Side-chain changes in a minibinder against a bacterial GNAT acetyltransferase

A tyrosine at the very end of the target chain marks one edge of the binding site. Beside it lies a helical surface rich in alanine and leucine, bordered by glutamates and a threonine-rich loop. The target is a bacterial GNAT family N-acetyltransferase, and the binder is an 89-residue minibinder that meets it mainly through helices 2 and 3.

Target sequence: MTEIILTGTTVELRPLQREHSAALVQAAADGQLWNLKVTNVPGPDTVDKYVDIALAGRDAGTMMPFVIVRRDTGGVVGSTRFWKVDRVNRKLEIGHTYLSQSVQKSGVNTEAKLLLLTHAFEVMECVRVQFTTDELNEKSRAAILRLGAVQEGIVRHERIMPDGRKRNSVRFSIIDPEWPQVKAGLLAKLAY

Starting binder: MSDVQAFKALLEEARRQGRDPFRDPLTPEEQEALARLIAMAVSFRDDQTAIRFARAFRRLREAFADPSTSPGEVQAIADEMEDLYRRSQ

Modelled complex:
């Protein structure tokens, strides 16, 4: 799988590398994101495994993990990835996304999603991009709906969380005919 | 008149009417003009150009809402938007 850099005006998505481990922890420390029960973000004790899994997925061709970099500072402010990459059926999932608390509501997420979805639909020619989030994660569910994604259902007991909870996950998708309207919405959000 | 200049003229009218074109809700006519310009940006082949074009609308509205902004500064933002559009063709 070819590593790529996705460049916007305020953010750049760079291939995740081992050297980003400390920066990933620092980004998560901004808002102490590892205290959230509905997300799985890297902490000091878990970041090595977090990076191991991401790099193994890249080597296997099933993931394209990124760090999210602010262009004005050069600082890592989060991570995101393409995963469940299926080149035969031209589909993938966008997920494993977190952003430092200080950059939430700053347009960083909007620009990052625009870059990812443009690449998925217009370069990789995907027919489907999906999102999956914890049923209990109301913030994430609302954000995905605001993108214009369509809820497809609830995947019961989709995974077991580190605390043992059997997680129900909500599955959403955007399909290729919908992308121009979703793109217009993302650009309009940056215009407001 | 280009779509950029038409949008600029609507913001000038909002200012003359005492509306805040950044904080107040856009009128239906202003929303339609913005939607036309966003539809243009959807077809841009370069992400940075499309993002800069979209962000320049916010900057234009902010400039009209700021009484210290000169007409030359407003025109510079509109000129940037026209240039971004030309580069995308």
């Amino acid at each position: 799988m070819t590593e790529i850099i996705l460049t916007g005006t305020t953010v750049e998505l760079r291939p995740l590398q081992r050297e980003h481990s400390a920066a990933l922890v620092q980004a998560a420390a901004d808002g102490q994101l590892w205290n959230l029960k509905v997300t799985n973000v890297p902490g000091p004790d878990t970041v090595d495994k977090y990076v191991d899994i991401a790099l193994a997925g890249r080597d296997a061709g099933t993931m394209m993990p990124f760090v999210i970099v602010r262009r004005d500072t050069g600082g890592v402010v989060g991570s995101t990835r393409f995963w469940k990459v299926d080149r035969v059926n031209r589909k993938l999932e966008i997920g494993h996304t977190y952003l430092s608390q200080s950059v939430q509501k700053s347009g960083v997420n909007t620009e990052a999603k625009l870059l990812l979805l443009t690449h998925a639909f217009e370069v990789m020619e995907c027919v489907r991009v999906q999102f999956t989030t914890d049923e209990l994660n109301e913030k994430s569910r609302a954000a995905i709906l605001r993108l214009g994604a369509v809820q497809e259902g609830i995947v019961r007991h989709e995974r077991i969380m580190p605390d043992g909870r059997k997680r129900n996950s909500v599955r959403f998708s955007i399909i290729d005919p919908e992308w121009p309207q979703v793109k217009a919405g993302l650009l309009a959000k940056l215009a407001y | 008149m280009s779509d950029v200049q038409a949008f600029k003229a609507l913001l000038e009218e909002a200012r003359r009417q005492g509306r805040d074109p950044f904080r107040d809700p856009l009128t239906p006519e202003e929303q339609e003009a913005l939607a036309r310009l966003i539809a243009m940006a959807v077809s841009f082949r370069d992400d940075q150009t499309a993002i800069r074009f979209a962000r320049a609308f916010r900057r234009l509205r902010e400039a009209f809402a700021d009484p210290s902004t000169s007409p030359g500064e407003v025109q510079a933002i509109a000129d940037e938007m026209e240039d971004l559009y030309r580069r995308s063709q």

All structures and outcomes here are computed predictions, and none has been measured. Each mutant is made from, and compared with, the working design, meaning the best so far. Changes are always in the binder.

Mutant 1. Gln48, in helix 3, rests against target Thr7 and Gly8. Is Gln48Tyr expected to bind the target worse?

Result: No, about equally in the prediction, so the change is not kept. Tyrosine touches target Gly8 and Thr9, apparently trading one loop contact for another without net gain.

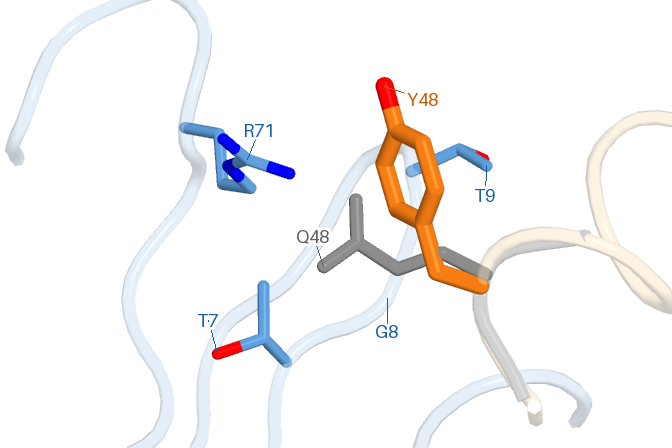
Gln48Tyr near target Thr7, Gly8 and Thr9, with the old side chain gray, the new one orange and target residues blue. Here and below, any dashes link polar atoms that lie close in one sampled model; the text counts only contacts that most of the models share.

Mutant 2. Arg55, in helix 3, forms a salt bridge with target Glu111, hydrogen-bonds to Thr9 and Thr10, and touches Leu190. Is Arg55Ile predicted to bind more strongly?

Result: No, it is predicted to bind far more weakly. No reliable complex emerges, probably because a hydrocarbon side chain cannot replace arginine's polar interactions.

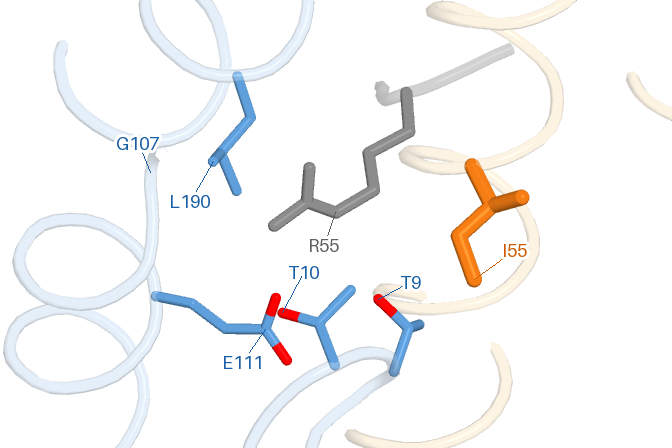
Arg55Ile with target Thr9, Thr10, Glu111 and Leu190.

Mutant 3. Does Arg55Asn, which puts a polar amide in place of the same partner of target Glu111, reduce predicted affinity?

Result: Yes, predicted affinity falls sharply. The binder's placement is uncertain, but asparagine is neutral and presumably too short to link the target's glutamate and loop.

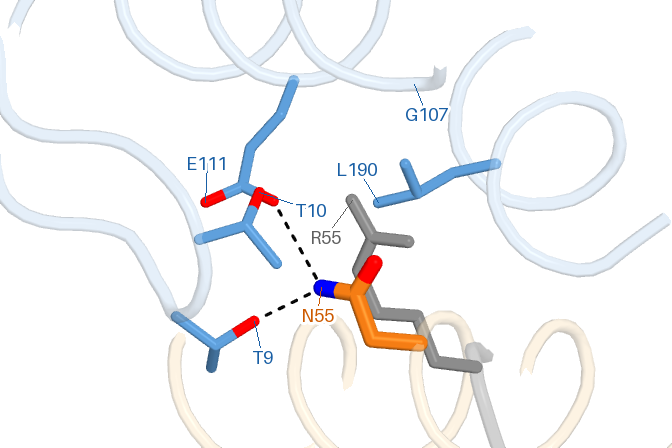
Arg55Asn beside target Thr9, Thr10 and Glu111.

Mutant 4. Gln48Glu turns the amide lying against target Thr7 and Gly8 into an acid. Is it expected to bind worse?

Result: Yes, far worse in the model, with no dependable bound structure. Since the shape hardly changes, the likely cost is negative charge, perhaps from partly burying a carboxylate.

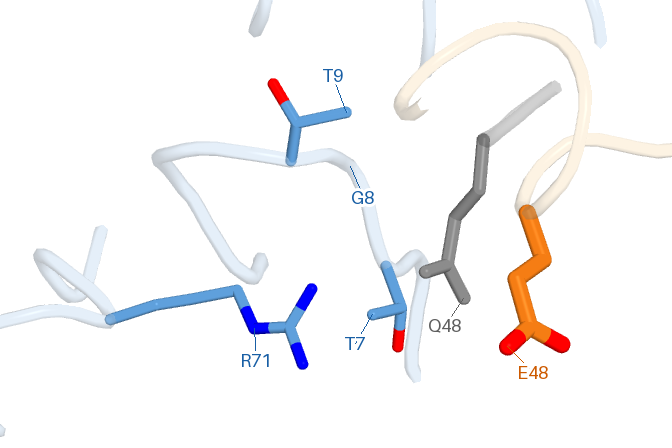
Gln48Glu with target Thr7, Gly8, Thr9 and Arg71.

Mutant 5. Arg55Tyr offers a ring and hydroxyl where arginine meets target Thr9, Thr10 and Glu111. Is it predicted to bind more strongly?

Result: No, modelled binding is much weaker, and the contacts cannot be assigned. Bulk and hydrogen bonding seem insufficient without arginine's charge and flexible reach.

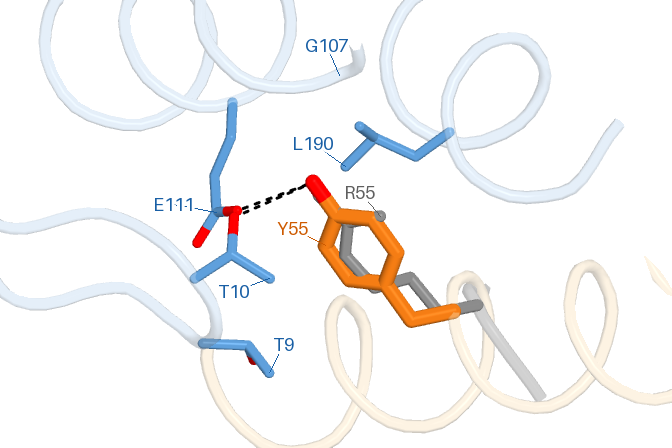
Arg55Tyr near target Thr9, Thr10 and Glu111.

Mutant 6. Ala50, in helix 3, only grazes target Leu187. Does Ala50Gln reduce computed affinity?

Result: Yes, computed affinity drops greatly. No convincing arrangement is found. A light contact need not mean spare room, and glutamine may crowd a polar group against a hydrophobic surface.

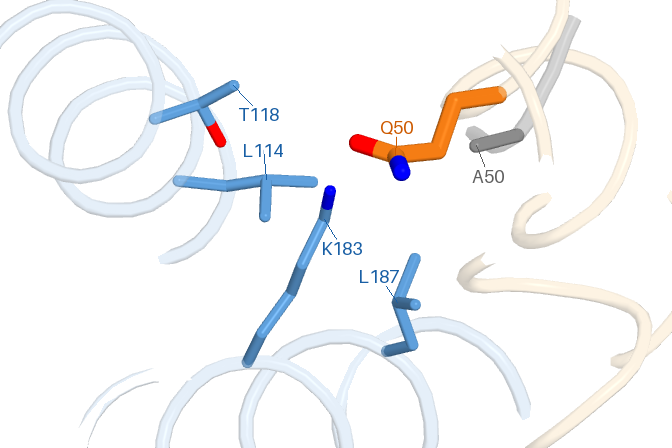
Ala50Gln with target Leu114, Thr118, Lys183 and Leu187.

Mutant 7. Val42, in helix 2, touches target Pro180, Lys183 and Ala184, and its backbone hydrogen-bonds to Lys183. Is Val42Ile expected to bind worse?

Result: Yes, the prediction is far worse, and the docking is unresolved. Even one extra carbon may be too much where the helices approach closely.

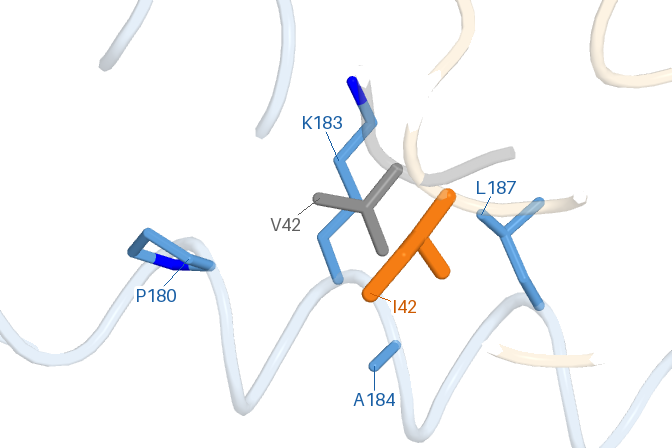
Val42Ile against target Pro180, Lys183 and Ala184.

Mutant 8. Ala41, in helix 2, brushes target Leu187, while Phe57, in helix 3, rests on target Ala191. Is Ala41Ile + Phe57Trp predicted to bind more strongly?

Result: No, predicted binding is far weaker, with no trustworthy complex. Both changes add bulk, so crowding is plausible, but neither can be blamed individually.

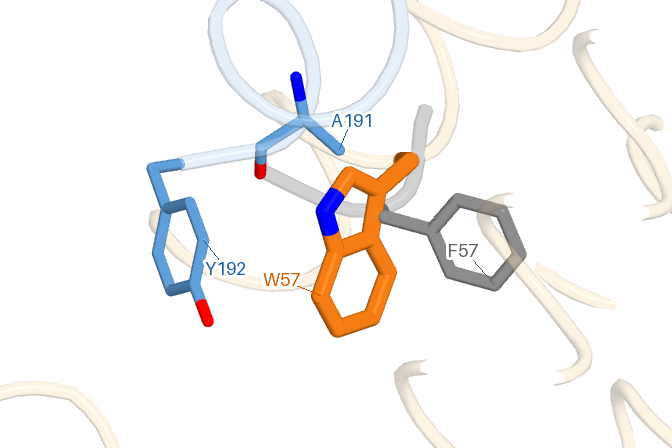
Phe57Trp beside target Ala191 and Tyr192.

Mutant 9. Arg61, in helix 3, hydrogen-bonds to the backbone of target Ala191. Does Arg61Val reduce predicted affinity?

Result: Yes, the predicted loss is large, and the binder has no clear placement. Valine's side chain cannot make that bond and suits helices poorly, either of which could matter.

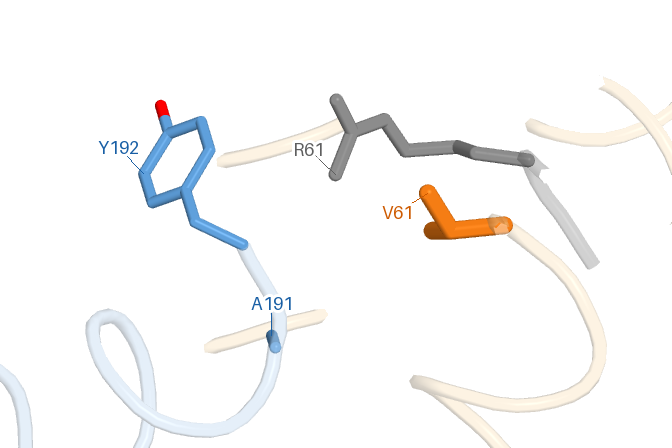
Arg61Val with target Ala191 and Tyr192.

Mutant 10. Ile38, in helix 2, sits against target Ala184, Leu187 and Ala188. Is Ile38Phe expected to bind worse?

Result: Yes, much worse in the model. The new contacts are uncertain, but a rigid ring may fit this shallow patch poorly and hold the helices apart.

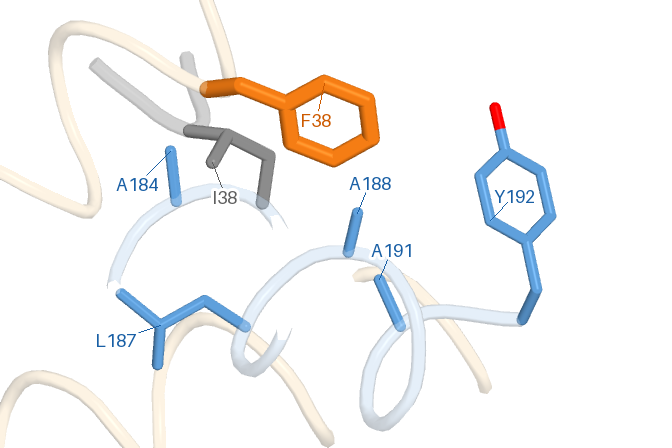
Ile38Phe near target Ala184, Leu187 and Ala188.

Mutant 11. Leu34, in helix 2, touches the target's terminal Tyr192. Is Leu34Phe predicted to bind more strongly?

Result: Yes, it is predicted to bind more strongly and becomes the working design. The ring keeps target Tyr192 and also reaches Ala188 and Ala191, while binder Arg58 and Arg61 gain packing nearby. This broader coverage apparently outweighs losses elsewhere, including the backbone hydrogen bond from binder Val42 to target Lys183.

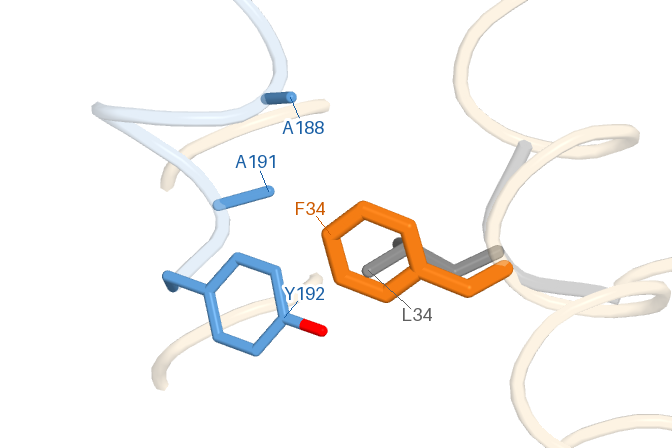
Leu34Phe with target Ala188, Ala191 and Tyr192.

Mutant 12. Phe44, in a binder loop, skims target Lys183, and binder Gln48 lies against target Thr7 and Gly8. Does Phe44Ile + Gln48Leu reduce computed affinity?

Result: No, it raises computed affinity, and both changes join the working design. Ile44 still makes only glancing contact, while Leu48 meets target Gly8 and Thr9. Binder Leu26 loses contact with target Tyr192, and binder Arg58 loses its backbone bond to target Ala191. Leucine may suit the target loop's nonpolar atoms, but the two changes' contributions cannot be separated.

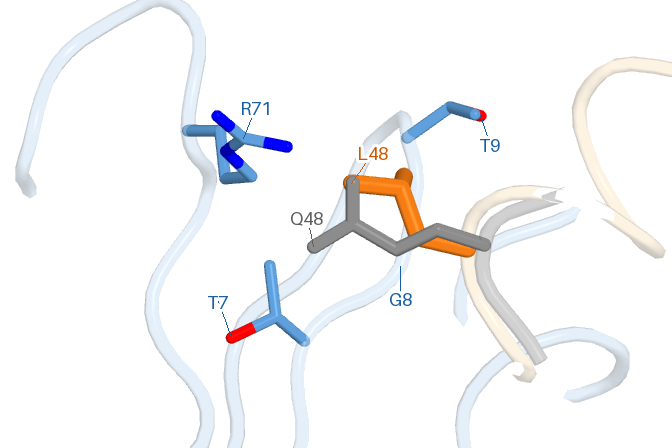
Gln48Leu beside target Thr7, Gly8 and Thr9.

Mutant 13. Val42 now rests on target Ala184. Is Val42Tyr expected to bind worse?

Result: Yes, modelled binding is far worse, without a credible bound arrangement. Together with the isoleucine result, this suggests little room for anything larger than valine.

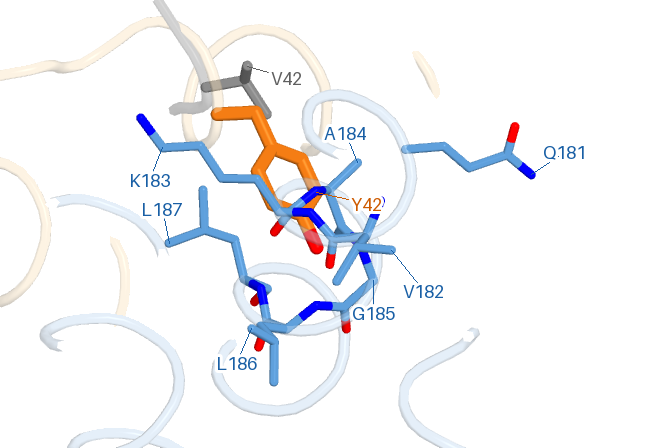
Val42Tyr near target Lys183, Ala184 and Leu187.

Mutant 14. Phe34 covers target Ala188, Ala191 and Tyr192. Is Phe34Val predicted to bind more strongly?

Result: No, it is predicted to bind far more weakly. Valine reaches only target Tyr192, and binder Arg61 loses its hydrogen bond to that residue's backbone. Valine, leucine and phenylalanine together suggest that this position rewards enough reach to cover the alanines.

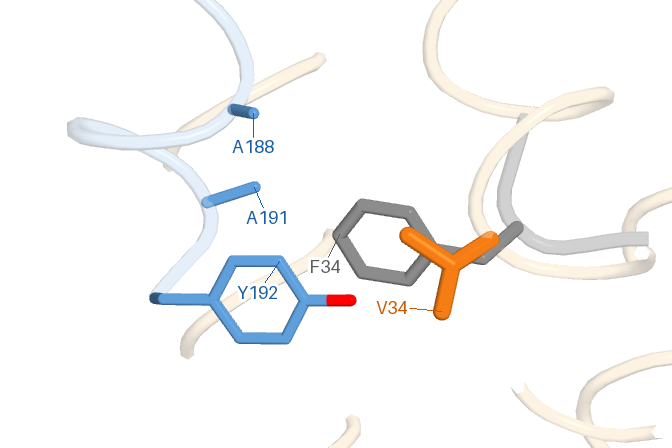
Phe34Val with target Ala188, Ala191 and Tyr192.

Mutant 15. Arg58, in helix 3, lies along target Ala191 and Tyr192 and hydrogen-bonds to the latter's backbone. Does Arg58Trp reduce predicted affinity?

Result: Yes, predicted affinity falls steeply, leaving the interface undefined. The target's chain end probably suits a flexible, positive hydrogen-bond donor better than a bulky ring.

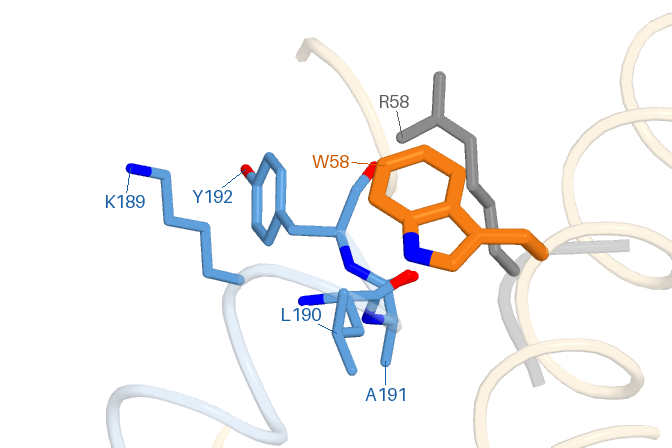
Arg58Trp beside target Leu190, Ala191 and Tyr192.

Mutant 16. Ala50Trp replaces the methyl group that lightly touches target Leu187 with an indole. Is it expected to bind worse?

Result: Yes, far worse by prediction, and no reliable structure results. Polar glutamine and aromatic tryptophan both fare badly here, pointing to size as the likely problem.

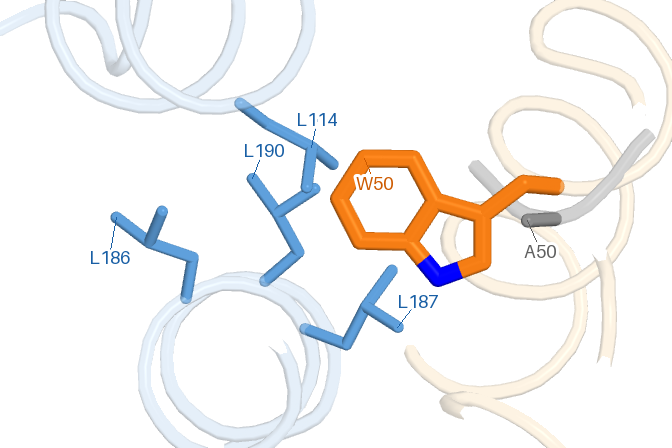
Ala50Trp with target Leu114, Leu186, Leu187 and Leu190.

Mutant 17. Arg55 engages target Thr9 and Glu111, and binder Arg58 engages target Ala191 and Tyr192. Is Arg55Asp + Arg58Met predicted to bind more strongly?

Result: No, predicted binding is weaker, and the binder sits differently. Asp55 forms a salt bridge with target Arg141 and hydrogen-bonds to Gln151, while binder Met58 touches target Gln151 and Gly153. Repulsion from target Glu111 may disfavor the original placement, though neither change is tested alone.

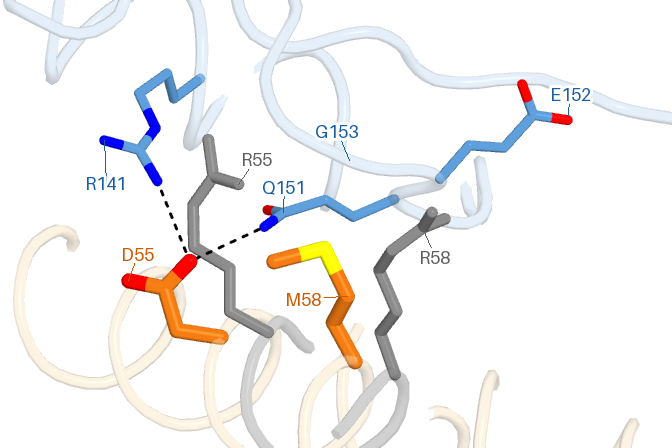
Arg55Asp + Arg58Met with target Arg141, Gln151 and Gly153.

Mutant 18. Asp47, in helix 3, lies against target Leu115 and Thr118. Does Asp47Ala reduce computed affinity?

Result: No, it raises computed affinity, and the change is kept. Alanine touches only target Thr118, but the backbones of binder Val42 and Ile44 gain hydrogen bonds to target Lys183, and binder Arg45 bonds to the backbone of target Glu122. Removing a charge beside a leucine plausibly lets the neighboring binder loop settle closer.

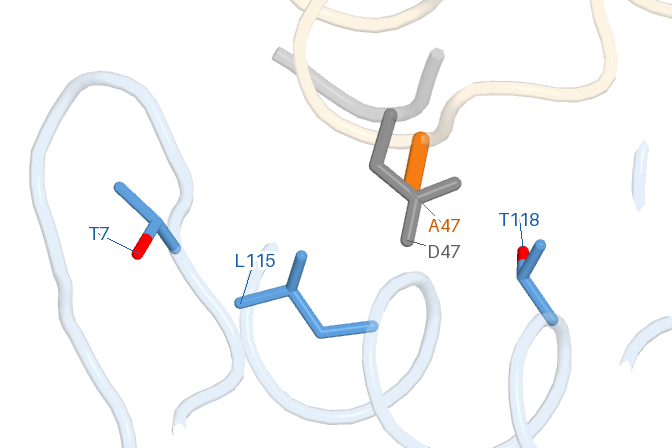
Asp47Ala near target Thr7, Leu115 and Thr118.

The best design overall carries Leu34Phe + Phe44Ile + Asp47Ala + Gln48Leu and is predicted to bind far better than the starting binder, with a confidently modelled interface.

Final binder: MSDVQAFKALLEEARRQGRDPFRDPLTPEEQEAFARLIAMAVSIRDALTAIRFARAFRRLREAFADPSTSPGEVQAIADEMEDLYRRSQ

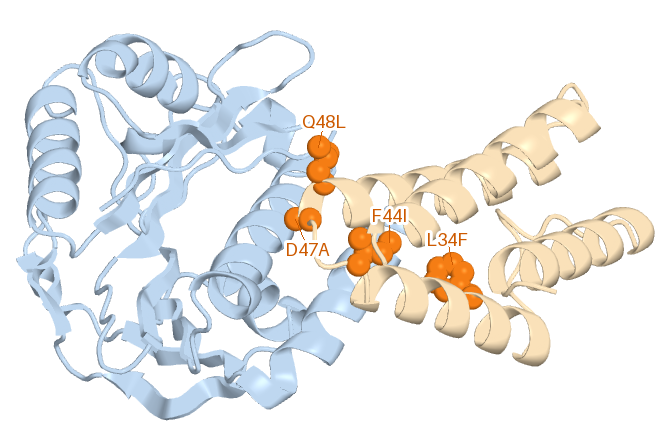
The final complex, with the target pale blue, the binder pale orange and side chains that differ from the start as orange spheres.

The predictions favor a hydrophobic center flanked by arginines. Binder Ile51 lies among target Leu114, Leu115 and Leu190, while binder Ile38, Ala54 and Phe57 cover the target's last helix. Position 55 favors arginine, which links target Glu111 and Thr9. Arginines at 58 and 61 supply hydrogen bonds to the target's terminal backbone, and phenylalanine at 34 spans target Ala188, Ala191 and Tyr192.

At the other end of the interface, the predictions favor small, neutral alanine at binder position 47 and an uncharged residue at 48, with leucine there supported only in combination with Ile44. They argue against negative charge at 47 or 48, a short side chain at 34, replacing the arginines at 55, 58 or 61, and adding bulk at 38, 42 or 50, or at 41 and 57 together.